Client: My target is an HTH domain-containing protein from Halococcus thailandensis: MIPVTEERDDEGQYSSSWSEADFLEALREFDGVAGTRDVAERVGCSRKTAYRWLTDLAEKNEIDQRTAGRELIWLLAEDG

My starting binder is this nanobody: EVQLVESGGGLVQAGGSLRLSCVASGITLDKNMLAWYRQPPGNERDWVATILNEETDYADSVKGRFTVSRDNAKNTLYLQMNSLEPEDTATYYCWDDLNEIWGQGTLVTVSS

Backbone model:
């Protein structure tokens, strides 16, 4: 288990040692489908930090973002 | 701080249309999942519509009649409501999922 950064996440304003790999690995641990809060808890960052990292990954087409009614979910992209 | 302000509510006859606006200040709405909810008199707040980038979703009761959209340049979320029915009478609220905040609401009354 890799410890969370020494900085506690508040609104994602901290310089972090997190990487894209941390968020991708969190998604893999949820079998490729997770909500923002679950990812944040697994990575050890705030929900806002996870939201921003996951959004950036989705913009790069490395993951997908979807709405399911009122819920925001993140999915590992499937290579086709 | 961060604030959402709804407007555009009012009294309208059944079959009519209204467009609601929700203007954000203190943040940009650009990448946030945003939603509209409504609270009919004496009832709980119900989900109406969600928008995330170009993806939208709607409650069954409003599909085909309501359209959610946004204008990032104006930092504004919209709800176009067509073919209004008396059952649409409610206070309408916008929601910003990232910041977990509500607006104060705007009342829509649909008369027969």
């Amino acid at each position: 288990m890799i410890p969370v950064t020494e900085e506690r996440d508040d609104e994602g304003q901290y310089s972090s040692s997190w990487s894209e790999a941390d968020f991708l690995e969190a998604l893999r641990e949820f079998d490729g489908v997770a909500g923002t809060r679950d990812v944040a808890e697994r990575v050890g960052c705030s929900r806002k930090t996870a939201y921003r990292w996951l959004t950036d990954l989705a913009e790069k087409n490395e993951i997908d973002q979807r709405t399911a009614g009122r819920e925001l979910i993140w999915l590992l992209a499937e290579d086709g | 701080e961060v604030q959402l302000v709804e407007s555009g509510g009012g009294l309208v006859q059944a079959g009519g249309s209204l467009r609601l606006s929700c203007v954000a200040s203190g943040i940009t709405l650009d990448k946030n999942m945003l939603a509209w909810y409504r609270q009919p008199p004496g009832n709980e707040r119900d989900w109406v519509a969600t928008i995330l980038n170009e993806e939208t979703d709607y409650a069954d009761s409003v599909k085909g009649r309501f359209t959610v959209s946004r204008d990032n340049a104006k930092n504004t979320l919209y709800l176009q409501m067509n073919s209004l029915e008396p059952e649409d009478t409610a206070t309408y609220y916008c929601w910003d999922d990232l910041n977990e905040i509500w607006g104060q609401g705007t009342l829509v009354t649909v008369s027969s």

Where does it sit?

Consultant: The structures and outcomes here are computed predictions, unverified by measurement. Numbering is sequential along each chain, with no antibody scheme. The binder's CDR1 and CDR3 meet a helical face bearing target Arg47, Lys48, Tyr51 and Glu59. Its CDR2 and framework Trp47 lie along a strand and loop running from target Gln65 to Arg70.

Client: Binder Glu55 touches target Arg66 and bonds to the Thr67 backbone, while binder Glu100 touches target Arg47 and forms a salt bridge with Arg37. What are glutamate 55 to glutamine and glutamate 100 to glutamine together likely to do to binding?

Consultant: Likely enhance it, so this variant becomes the reference, the design that later swaps build on and are judged against. Gln55 hydrogen-bonds to the target backbone at both Gln65 and Thr67. Gln100 stays against target Arg47 without the salt bridge. The added backbone bond may help, but neither swap can be credited alone.

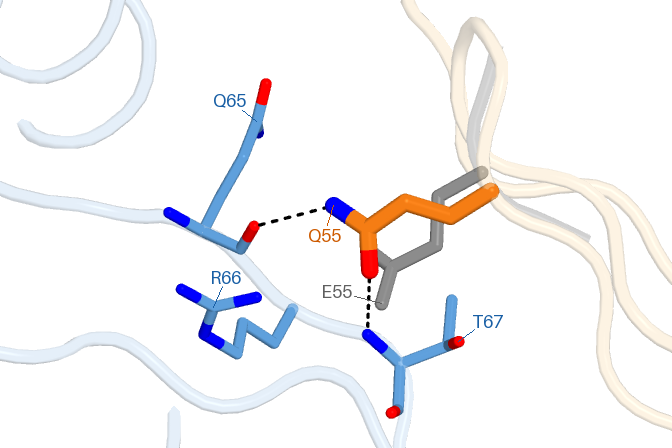
Glutamate 55 to glutamine near target Gln65, Arg66 and Thr67, with the old side chain gray, the new one orange and target residues blue. In every panel, a dashed line is a polar contact in that particular model; the text follows the consensus of the predictions, so the two can differ.

Client: Binder Asp97 bonds through its backbone to target Arg47. Would aspartate 97 to serine strengthen the grip?

Consultant: No, the predicted grip is far weaker. The binder sits differently, with the Ser97 backbone bonding to target Arg66. Aspartate's negative charge may help hold CDR3 by target Arg47, its salt-bridge partner in the starting design.

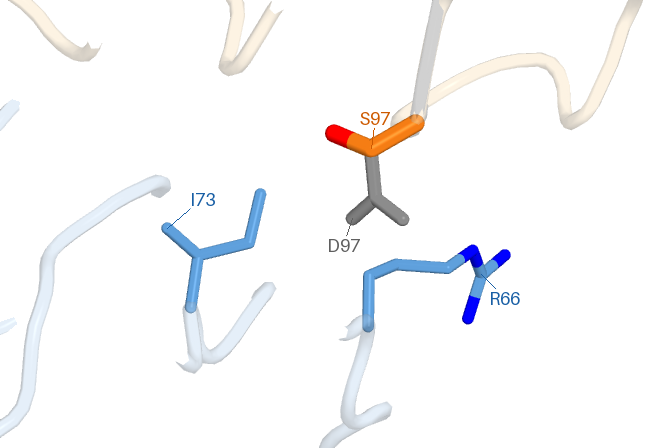
Aspartate 97 to serine, with target Arg66 and Ile73.

Client: At that same contact with target Arg47, I'd welcome your opinion on whether aspartate 97 to phenylalanine pushes affinity up or down.

Consultant: Far down, by prediction. No reliable binding arrangement emerges, perhaps because the ring adds bulk while removing the charge.

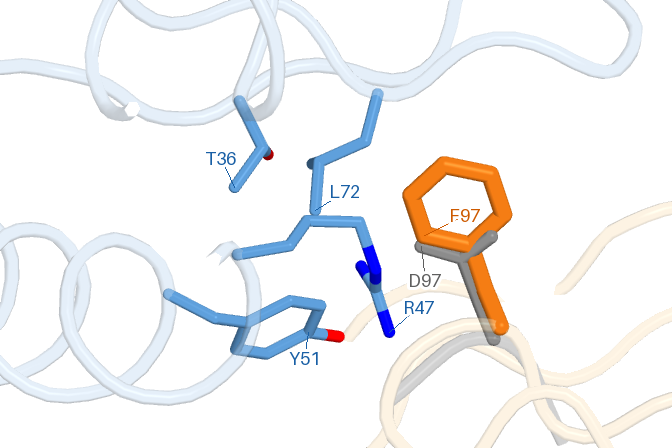
Aspartate 97 to phenylalanine, with target Arg47, Tyr51 and Leu72.

Client: Binder Asn99 hydrogen-bonds to target Lys48. What's asparagine 99 to lysine likely to do?

Consultant: Likely diminish binding greatly. The binder's placement becomes uncertain. A positive charge facing target Lys48 and Arg52 would plausibly be repelled.

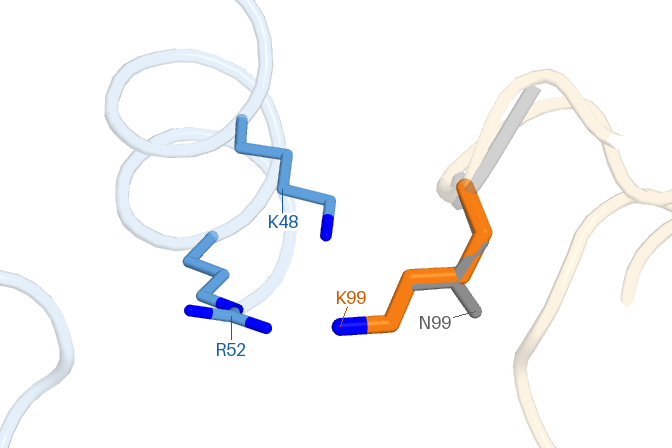
Asparagine 99 to lysine, with target Lys48 and Arg52.

Client: Binder Leu52 rests against target Gln65 and Thr67. Would leucine 52 to histidine tighten the hold?

Consultant: No, the modelled hold is much looser. His52 bonds to target Tyr51 and Gln65 and reaches Leu72 and Trp74, but both it and binder Met33 are off target Thr67. The new polar bonds apparently cannot replace that close fit.

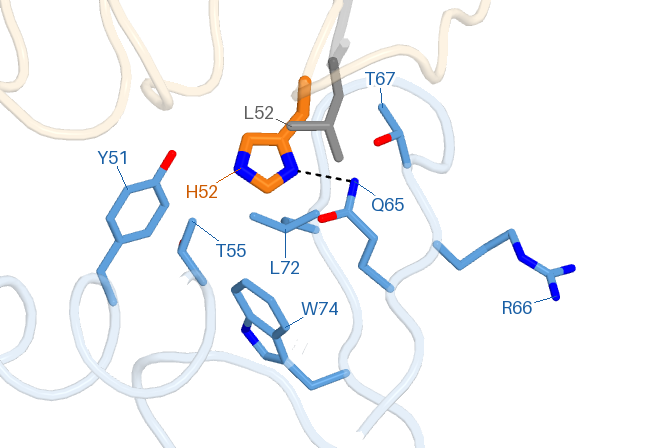
Leucine 52 to histidine, with target Tyr51, Gln65, Thr67, Leu72 and Trp74.

Client: Binder Gln55 bonds to the target backbone at Gln65 and Thr67. Does glutamine 55 to threonine push affinity up or down?

Consultant: Predicted affinity drops steeply. Thr55 only grazes target Thr67, and is probably too short to bond with the strand's backbone.

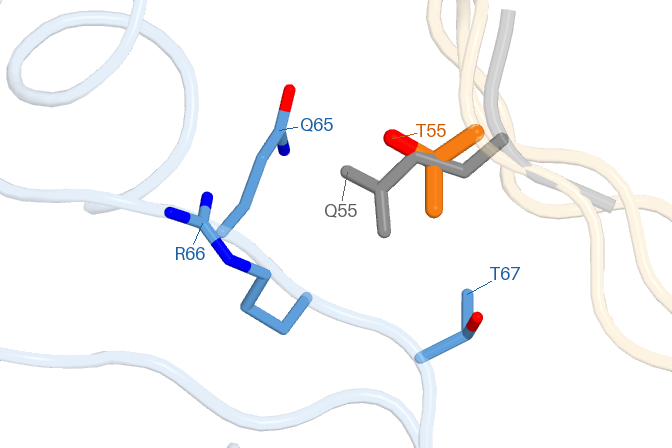
Glutamine 55 to threonine, with target Gln65, Arg66 and Thr67.

Client: Beside those Gln55 bonds, binder Asp57 bonds to the backbone of target Gly69. What should glutamine 55 to methionine plus aspartate 57 to serine do to binding?

Consultant: Likely diminish it severely, leaving no dependable picture of the complex. Methionine lacks glutamine's amide and serine has less reach than aspartate, so either swap or both could be responsible.

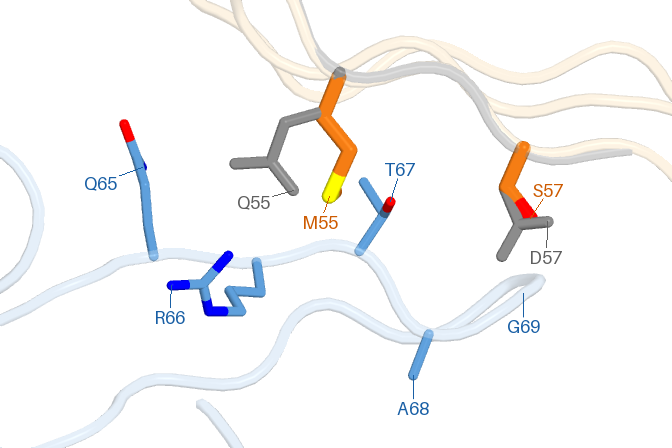
Glutamine 55 to methionine and aspartate 57 to serine, with target Gln65 through Gly69.

Client: Back at binder Asp97 and its bond to target Arg47, would aspartate 97 to valine strengthen binding?

Consultant: No, computed binding is far weaker. The binder shifts, putting Val97 against target Arg66. Small polar, aromatic and branched replacements all fare badly, which suggests that aspartate's charge or its shaping of the loop matters.

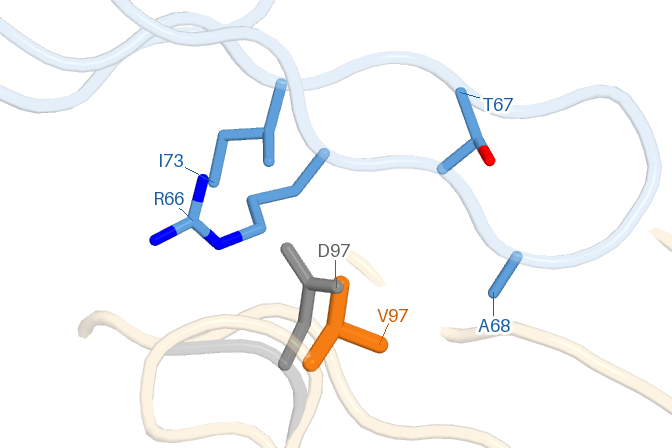
Aspartate 97 to valine, with target Arg66, Thr67, Ala68 and Ile73.

Client: Binder Leu98 lies against target Lys48 and Tyr51, its backbone bonded to Arg47. Which way would leucine 98 to phenylalanine push affinity?

Consultant: Up, as modelled, and this variant becomes the reference. Phe98 keeps those contacts and adds target Arg52, so the broader ring probably covers more of the helix. Binder Lys31 also gains contact with target Thr55, and binder Gln100 a hydrogen bond to target Arg37.

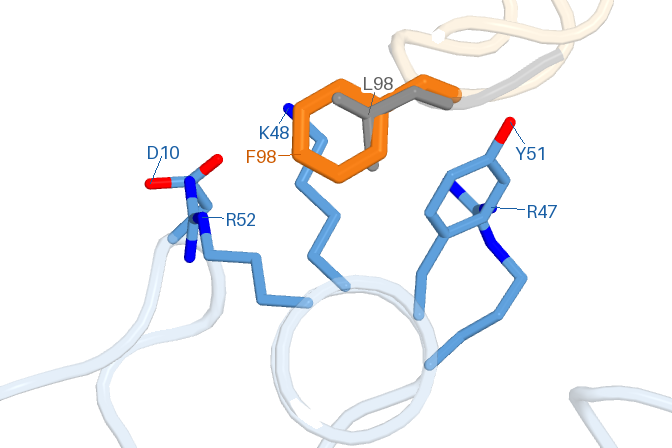
Leucine 98 to phenylalanine, with target Arg47, Lys48, Tyr51 and Arg52.

Client: What's leucine 52 to arginine likely to do, where the binder's leucine meets target Gln65 and Thr67?

Consultant: Likely diminish binding sharply. The arginine bonds to target Tyr51, Thr55 and Gln65 but leaves Thr67. Binder Asn53, Gln55 and Gln100 lose contacts with target Gln65, Arg66 and Arg37, respectively. As with histidine, a larger polar side chain seems to unsettle the surrounding fit.

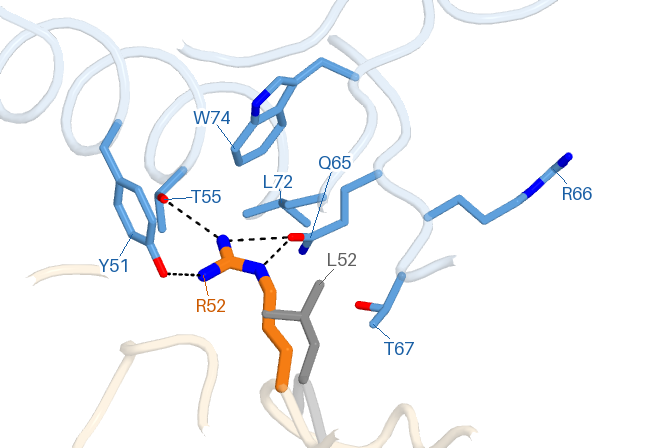
Leucine 52 to arginine, with target Tyr51, Thr55, Gln65 and Leu72.

Client: Binder Lys31 touches target Thr55 and forms a salt bridge with Glu59. Would lysine 31 to threonine improve the grip?

Consultant: No, it is expected to weaken it. Thr31 merely brushes target Tyr51, Thr55 and Glu59, and the lost charge pair is the likely cost.

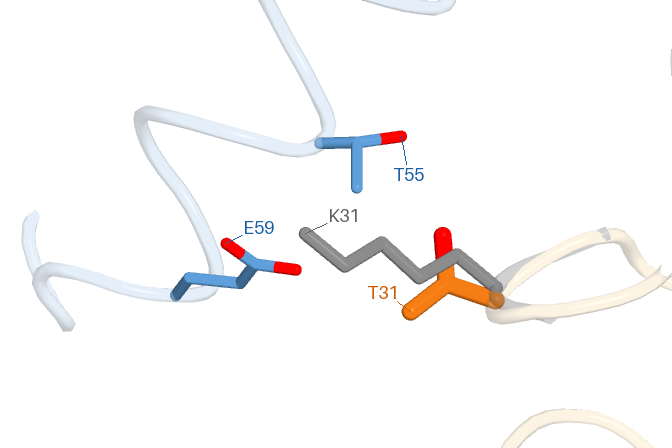
Lysine 31 to threonine, with target Thr55 and Glu59.

Client: Binder Leu34 has no lasting contact with the target. In your view, does leucine 34 to glutamine move affinity up or down?

Consultant: Up, by prediction, making this variant the reference. Gln34 has no lasting contact either. Binder Asp97 gains a hydrogen bond to target Tyr51, while binder Lys31 leaves target Thr55. The effect may be indirect, and the contacts don't fully explain it.

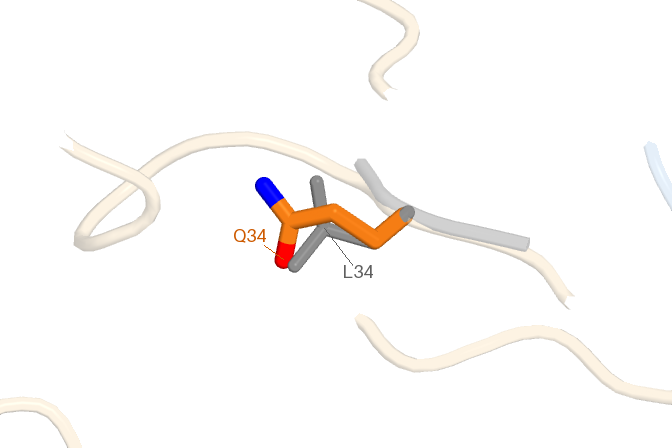
Leucine 34 to glutamine, with no target residue near enough to draw.

Client: Binder Thr50 touches target Thr67 and bonds to the Gly69 backbone, while binder Phe98 covers target Lys48, Tyr51 and Arg52. What are threonine 50 to aspartate and phenylalanine 98 to tyrosine likely to do together?

Consultant: Likely diminish binding greatly. The binder finds no convincing position. Burying a charge against the target loop could be costly, though this pair alone cannot separate the swaps.

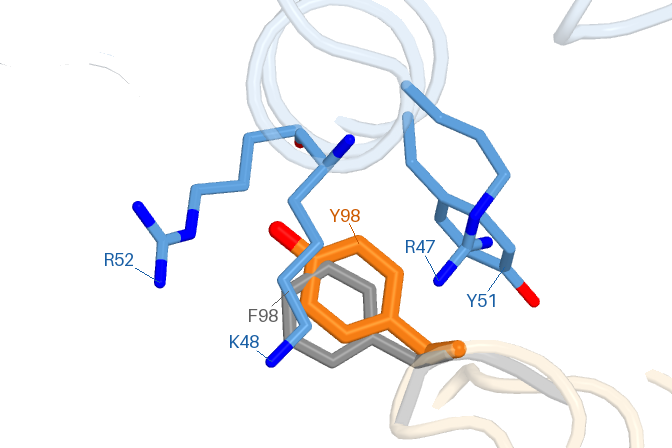
Phenylalanine 98 to tyrosine in the double variant, with target Arg47, Lys48, Tyr51 and Arg52.

Client: Would phenylalanine 98 to tyrosine alone strengthen the grip on that same helical patch?

Consultant: No, predicted binding stays roughly where it is, and the reference keeps Phe98. Tyr98 retains the contacts and adds a hydrogen bond to target Arg52, perhaps offset by binder Asp97 losing its bond to target Tyr51. This points to Asp50 as the main trouble in the pair.

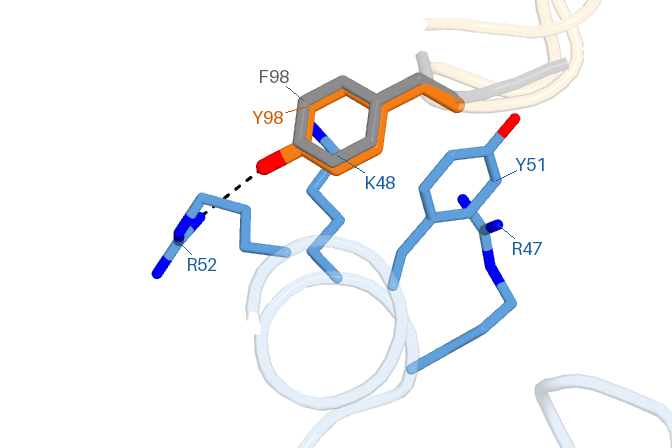
Phenylalanine 98 to tyrosine alone, with target Arg47, Lys48, Tyr51 and Arg52.

Client: Binder Met33 nestles among target Thr67, Glu71 and Leu72, its backbone bonded to Tyr51. Does methionine 33 to tyrosine send affinity up or down?

Consultant: Far down, as computed, with no trustworthy placement. A rigid ring probably cannot fit where flexible methionine does.

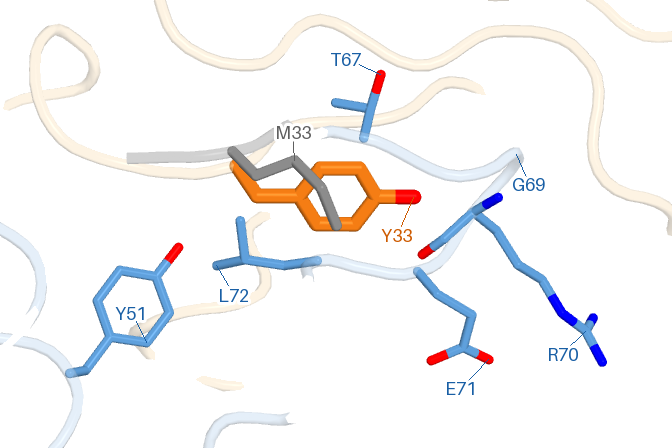
Methionine 33 to tyrosine, with target Tyr51, Thr67, Glu71 and Leu72.

Client: In that same niche, what's methionine 33 to alanine likely to do?

Consultant: Likely diminish binding greatly, again leaving the arrangement unresolved. Alanine presumably leaves empty the space that methionine fills.

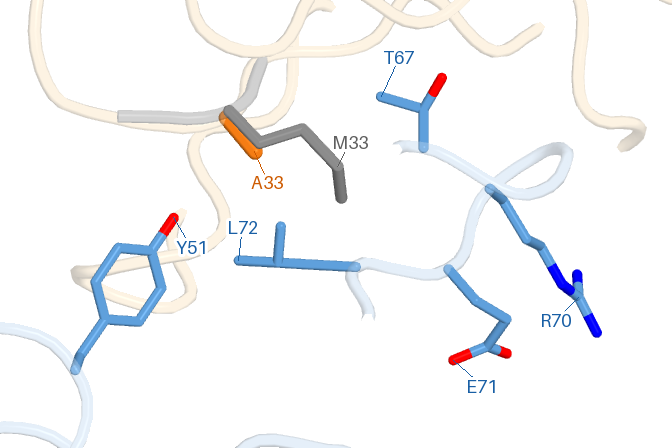
Methionine 33 to alanine, with target Tyr51, Thr67, Glu71 and Leu72.

Client: Binder Met33 fills that niche, and binder Asp97 bonds to target Arg47 and Tyr51. Would methionine 33 to phenylalanine with aspartate 97 to valine strengthen the hold?

Consultant: No, the predicted hold is far weaker. The binder settles differently, with Phe33 against target Ala68, Glu71 and Ile73, and Val97 against target Arg66. Valine alone also displaces the binder, so phenylalanine's share is unclear.

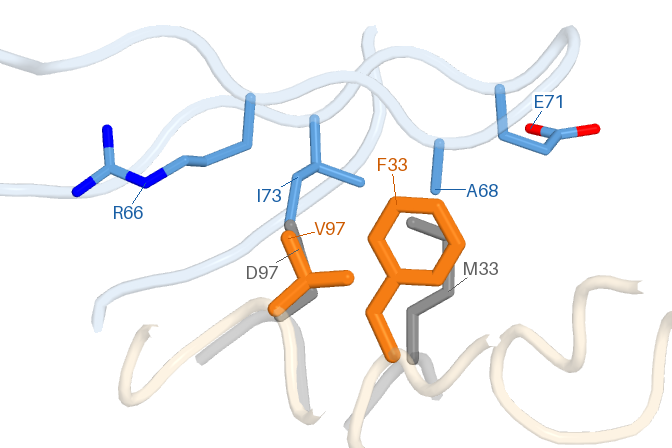
Methionine 33 to phenylalanine and aspartate 97 to valine, with target Arg66, Ala68, Glu71 and Ile73.

Client: Which design comes out best overall?

Consultant: The one carrying leucine 34 to glutamine, glutamate 55 to glutamine, leucine 98 to phenylalanine and glutamate 100 to glutamine. It has a confidently modelled interface and far better predicted binding than the start: EVQLVESGGGLVQAGGSLRLSCVASGITLDKNMQAWYRQPPGNERDWVATILNEQTDYADSVKGRFTVSRDNAKNTLYLQMNSLEPEDTATYYCWDDFNQIWGQGTLVTVSS

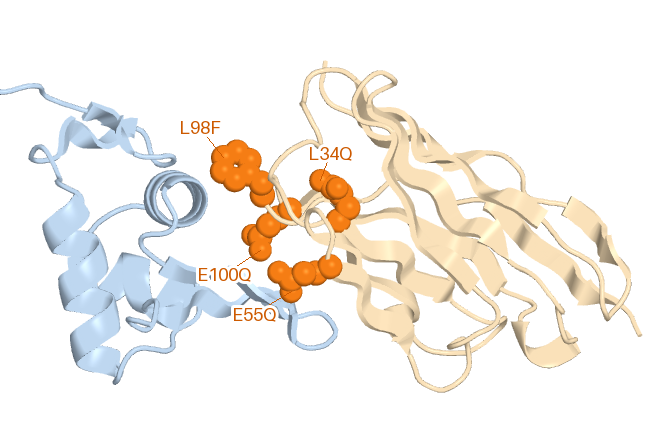
The final complex, with the target pale blue, the binder pale orange and side chains that differ from the start as orange spheres.

Client: So what does this target want from a binder?

Consultant: On the target's helical face, the predictions favor binder Asp97 by target Arg47, an aromatic ring at binder position 98, neutral Asn99 by target Lys48, and positive Lys31 opposite target Glu59. Around target Thr67, they favor the binder's medium-sized hydrophobic Met33 and Leu52. Along the target's strand and loop, they favor side chains that hydrogen-bond to its backbone, as binder Thr50, Gln55 and Asp57 do. Binder Gln34 seems to help indirectly, while Gln100's own contribution is unknown.

In the binder, the predictions argue against replacing Asp97, shortening Lys31 or Gln55, or putting alanine or a ring at 33. They also disfavor large polar residues at 52, lysine at 99 and probably aspartate at 50. Extra hydrogen bonds appear to be worth little when they disturb the existing fit.